Engineer: Which surface does this nanobody cover on the Rieske domain-containing protein from Janibacter?
The target sequence: MSWTTVCDVETIGLDEAVLALVDGEQVAVVRTAGGEVFAVDQRDPYSGAHVMARGIVGTRGDRPCLVSPMYKQVFDLRTGACLDTVGGEERVLPTWPVRVEAGRVLVGSGRNTGATPTSSPEPSPVGA
The starting nanobody, numbered sequentially: QVQLQESGGGLVAAGGSLRLSCAASGNISSIDSMGWYRQAPGKERELVASIYSDGSTFYADSVKGRFTISRDNAKNTVYLAMASLKPEDTAVYYCAAFAEISGGSSGGFGIYKNYWGQGTQVTVSS

Analyst: CDR3 lies along a mostly hydrophobic target strand running from Glu16 to Leu21, while CDR2 and the framework meet the target's helical Arg54 and the surface around Ile56, Pro69 and Met70. Every structure and effect on binding here comes from a prediction model's assessment of the interface, not from measurement.

Engineer: What do S33M in CDR1 and G107R and G110T in CDR3 do together?

Analyst: That candidate is far inferior by the score. Met33 gains packing against target Arg54, but Arg107 finds no steady partner and Thr110 only grazes the strand. The nanobody shifts, and its Glu44 loses a salt bridge to target Arg60. No single mutation can be blamed.

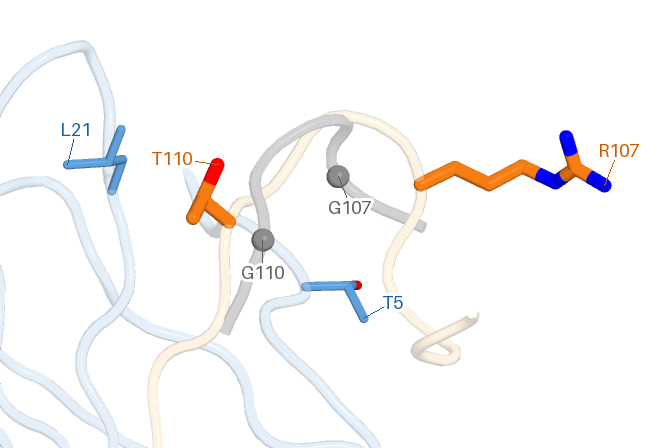
G110T and G107R near target Thr5 and Leu21, with old side chains gray, new ones orange and target residues blue. Only one of the repeated predictions is pictured each time, with dashes for its possible hydrogen bonds; some don't hold up in repeat predictions, and the text doesn't count them.

Engineer: How about F109L, Y112Q and K113Q in CDR3?

Analyst: They underperform badly in silico, with no reliable placement of the nanobody. Originally, Phe109 rests on target Leu21, Tyr112 lies against Leu19 with a backbone hydrogen bond, and Lys113 pairs with Glu16. Losing both rings and the charge probably loosens the loop's hold.

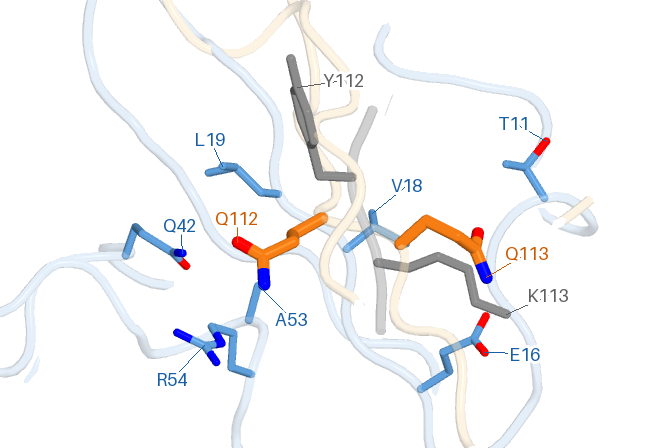
Y112Q and K113Q, overlaid on the earlier pose, near target Glu16, Val18 and Leu19.

Engineer: And F109L with G107D?

Analyst: The pair is inferior by the score. Leu109 still meets target Leu21, but Asp107 brings a negative charge close to target Asp23. Repulsion or the smaller side chain at 109 could be responsible.

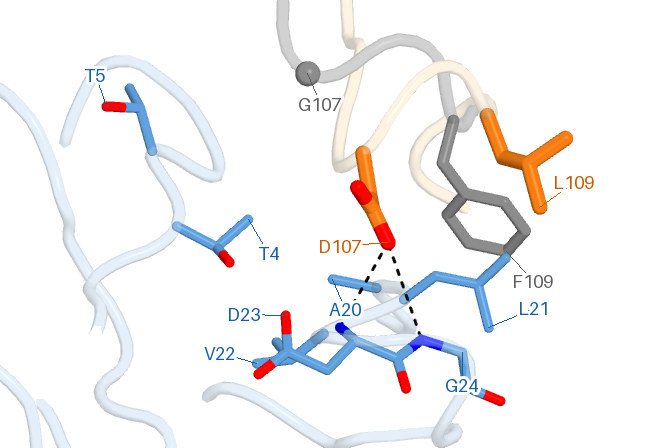
F109L and G107D near target Leu21 and Asp23.

Engineer: What about Y112G alone?

Analyst: It is far inferior by the score, and the pose becomes uncertain. Glycine could still hydrogen-bond through its backbone to target Leu19, so the lost ring or the added flexibility probably matters.

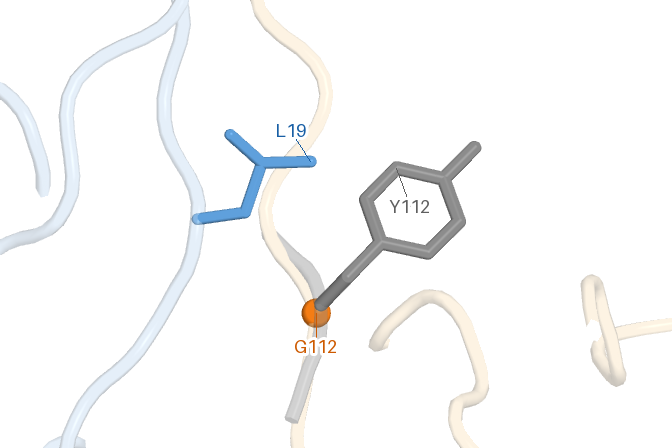
Y112G, overlaid on the earlier pose, beside target Leu19.

Engineer: How does S50R in CDR2 fare?

Analyst: It underperforms by a wide margin in silico. Ser50 hydrogen-bonds to target Arg54; arginine packs there instead, putting two positive charges together, which is the likely cost.

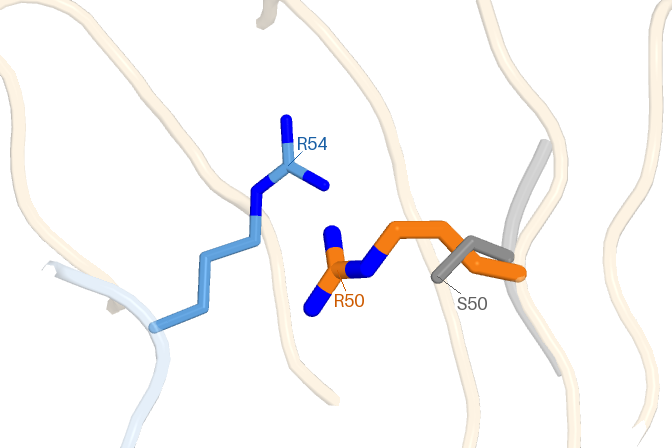
S50R beside target Arg54.

Engineer: What happens with S33Y and, in CDR3, S105I?

Analyst: By the score, the candidate is inferior. Tyr33 adds packing and a hydrogen bond to target Arg54, while Ile105, like serine, only brushes Val6. These contacts don't explain the decline.

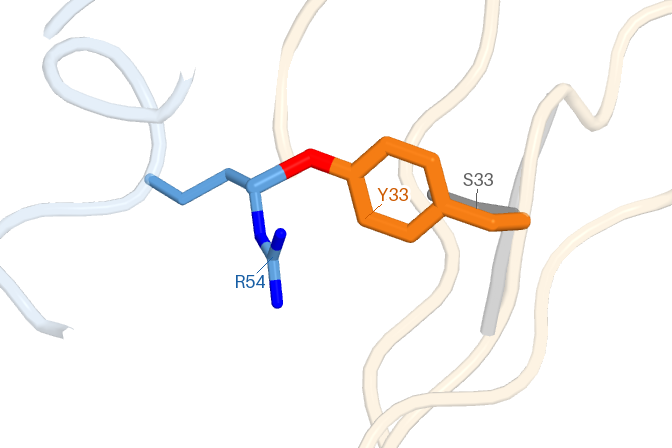
S33Y beside target Arg54.

Engineer: And F98Y with N114Q, both in CDR3?

Analyst: In silico they underperform heavily, leaving no dependable pose. Phe98 nestles among target Leu19, Ala53 and Arg54, whereas Asn114 hardly reaches Arg54. A hydroxyl may disturb that snug site, though the mutations aren't separated here.

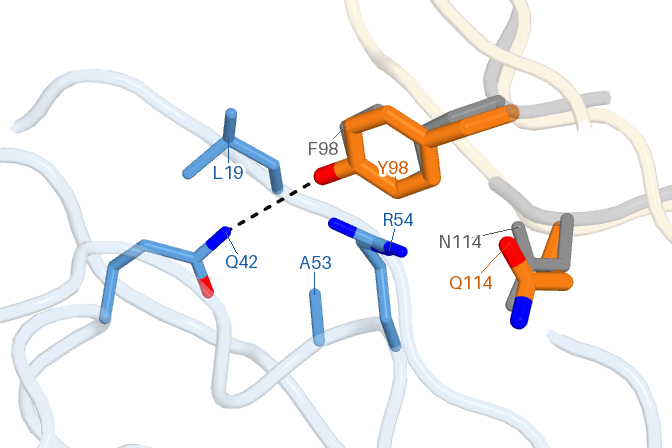
F98Y and N114Q near target Leu19, Gln42, Ala53 and Arg54.

Engineer: What of D32N in CDR1 with S50W?

Analyst: This candidate outperforms the start in silico and becomes the incumbent. Trp50 trades serine's hydrogen bond for packing against target Arg54, and a neutral aromatic face generally suits arginine's flat, positive end. Residue 32 has no steady contact either way, but may still contribute.

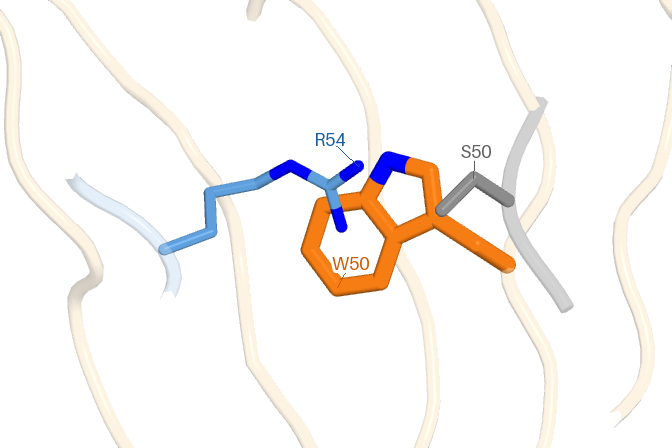
S50W beside target Arg54.

Engineer: On that background, how do I101L and Y112M in CDR3 do?

Analyst: They are far inferior by the score, and the complex can't be placed reliably. Ile101 contacts target Thr11 in the starting design, and Tyr112 covers Leu19. Both replacements are hydrophobic, so shape may matter at one or both sites.

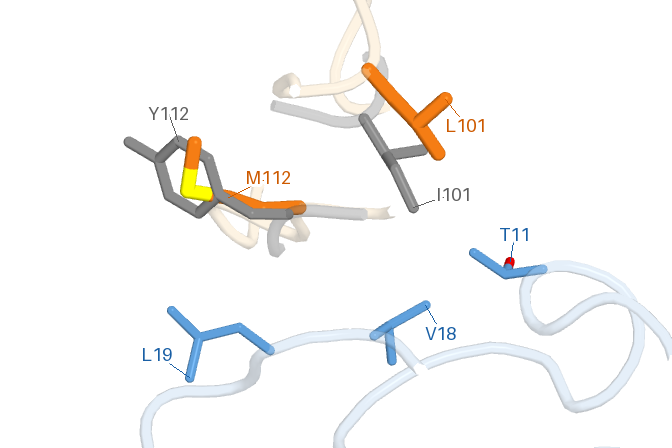
Y112M and I101L near target Thr11, Val18 and Leu19.

Engineer: And S105I with K113R?

Analyst: The pair underperforms severely in silico, without a trustworthy pose. Ser105 only skims the target, while Lys113 forms the salt bridge to target Glu16. Arginine keeps the charge, but its bulkier tip may fit poorly; Ile105 could share the blame.

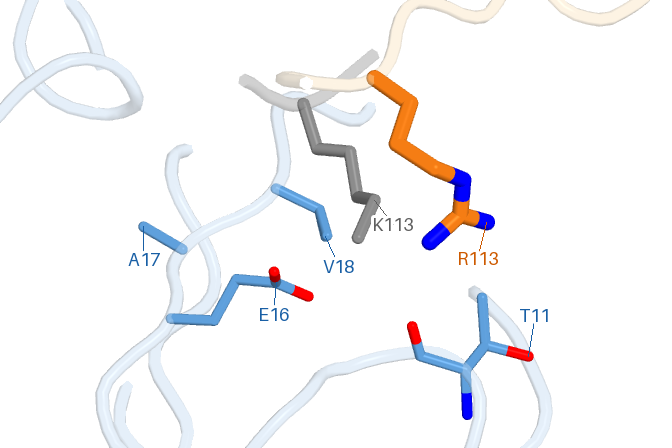
K113R, overlaid on the earlier pose, near target Glu16, Ala17 and Val18.

Engineer: What does G104S in CDR3 do?

Analyst: It is superior by the score and joins the incumbent. Neither glycine nor serine steadily touches the target, so contacts offer no explanation. Serine might restrain the flexible loop.

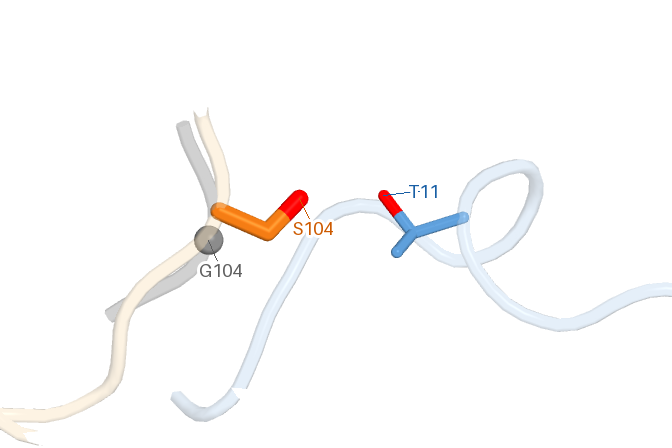
G104S with target Thr11.

Engineer: How about Y52T in CDR2 with S105L and S106R?

Analyst: Together they outperform the incumbent in silico, and all three carry forward. Yet Tyr52's hydrogen bond to target Arg54 disappears, as do Ser106's bonds to the Thr5 and Leu21 backbone and its packing against Val6. None of the new residues makes steady contact, so the gain is unexplained.

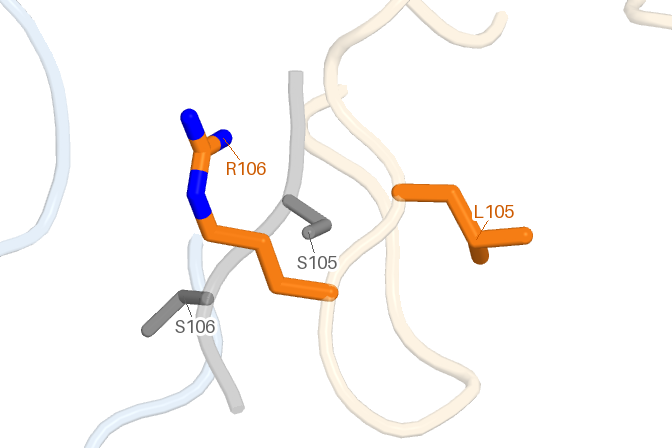
S106R and S105L, with the old binder overlaid on the new pose and no target residue close enough to draw.

Engineer: What about F98Y by itself?

Analyst: By the score, it is far inferior. Tyr98 keeps target Leu19 and Arg54 and gains a hydrogen bond to Gln42, but loses Ala53. Accommodating the hydroxyl seems to cost the ring its close fit.

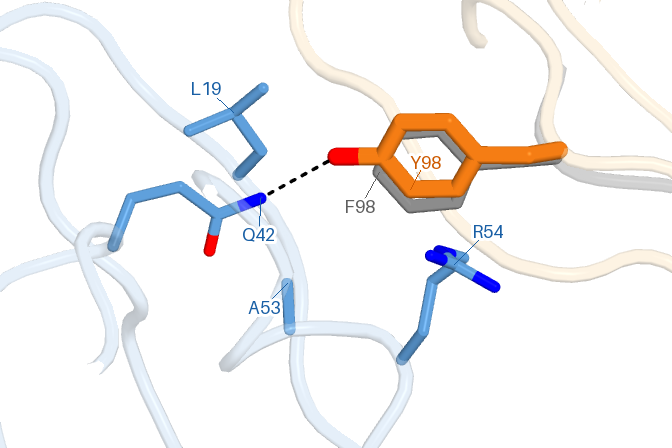
F98Y among target Leu19, Gln42, Ala53 and Arg54.

Engineer: And F58I in CDR2 with F109Y and Y112E?

Analyst: That candidate greatly underperforms in silico. Ile58 still meets target Met70, Tyr109 meets Leu21, and Glu112 keeps the packing and backbone bond with Leu19. The partners are unchanged, so lost rings or added polarity may be the trouble.

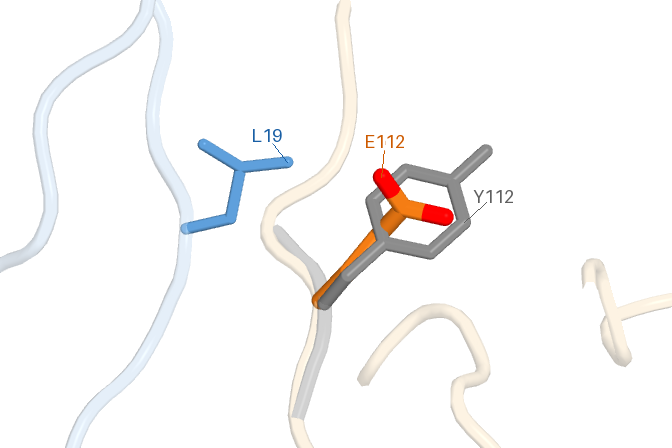
Y112E beside target Leu19.

Engineer: How does F98M compare?

Analyst: It is much inferior by the score. Met98 reaches the same target residues as phenylalanine, but the pose moves. Framework Tyr37 loses its hold on target Ile56 and the Arg54 backbone, and Glu44 parts from Arg60. The rigid ring may help set the nanobody's orientation.

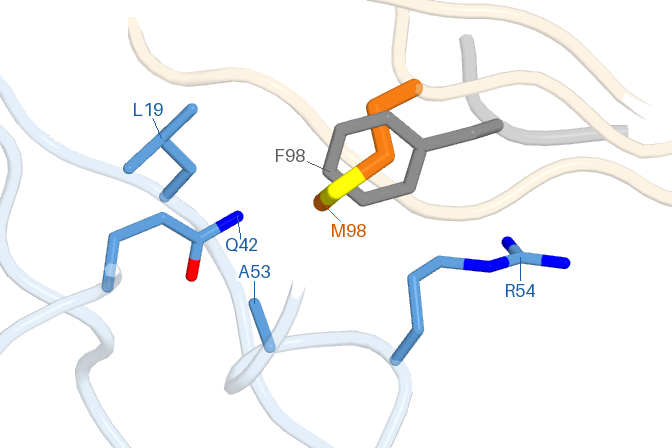
F98M among target Leu19, Gln42, Ala53 and Arg54.

Engineer: What about G110D and N114D in CDR3?

Analyst: They underperform sharply in silico, and the pose is unresolved. Gly110 only grazes target Leu19, and Asn114 grazes Arg54. Negative charges beside a hydrophobic strand may be unwelcome, or the loop may need glycine's flexibility.

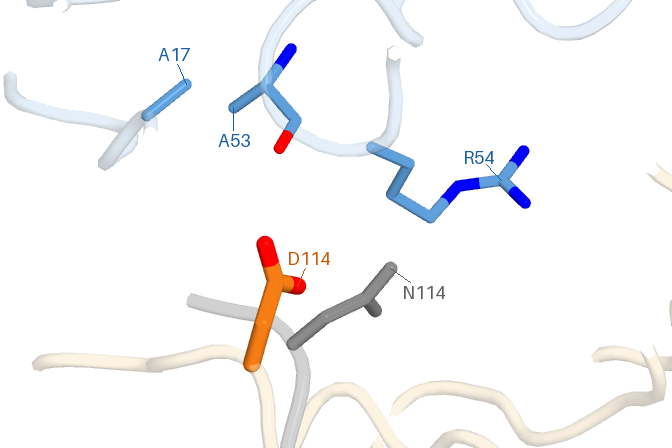
N114D, overlaid on the earlier pose, near target Ala17, Ala53 and Arg54.

Engineer: And Y112E alone?

Analyst: It is far inferior by the score, so this mutation suffices for a large loss without F58I or F109Y. The backbone bond and contact with target Leu19 persist, suggesting that tyrosine's broad ring covers the leucine better than a charged chain does.

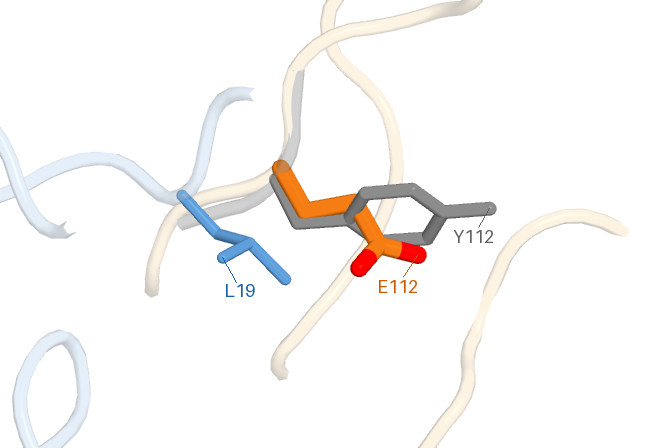
Y112E as a single mutation beside target Leu19.

Engineer: Which design is best overall?

Analyst: The incumbent carrying D32N, S50W, Y52T, G104S, S105L and S106R is far superior to the start by the score, with a confidently predicted interface.
Its sequence: QVQLQESGGGLVAAGGSLRLSCAASGNISSINSMGWYRQAPGKERELVAWITSDGSTFYADSVKGRFTISRDNAKNTVYLAMASLKPEDTAVYYCAAFAEISGSLRGGFGIYKNYWGQGTQVTVSS

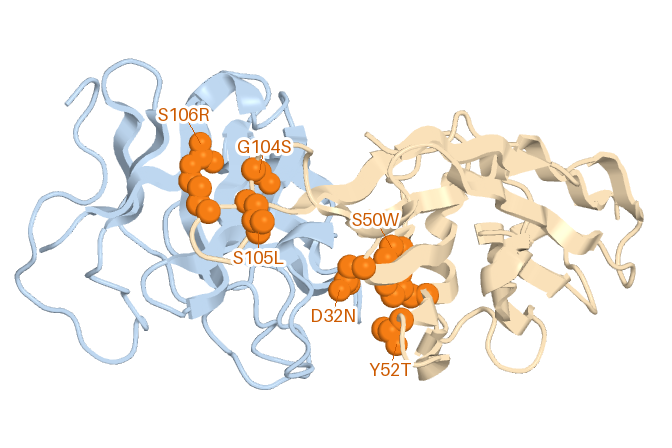
The final complex, with the target pale blue, the binder pale orange and side chains that differ from the start as orange spheres.

Engineer: So what does this target want from a binder?

Analyst: The predictions favor aromatic cover for target Leu19 and Arg54: Phe98 and Tyr112, whose single replacements all cost heavily, and probably Trp50. Along the strand, the best design keeps hydrophobic Phe109 against Leu21, Ile111 against Val6, Cys7 and Val18, and Lys113 paired with Glu16.

It also keeps Phe58 on target Met70 and the framework contacts, which no mutation tests directly: Tyr37 and Arg45 on target Ile56, Leu47 on Pro69, and Glu44 and Glu46 paired with Arg60 and Lys72.

Binder positions 104 to 106 appear more open to change. The predictions disfavor a positive charge at 50, a hydroxyl or flexible chain at 98, losing the ring at 112 and, less certainly, a negative charge near target Asp23.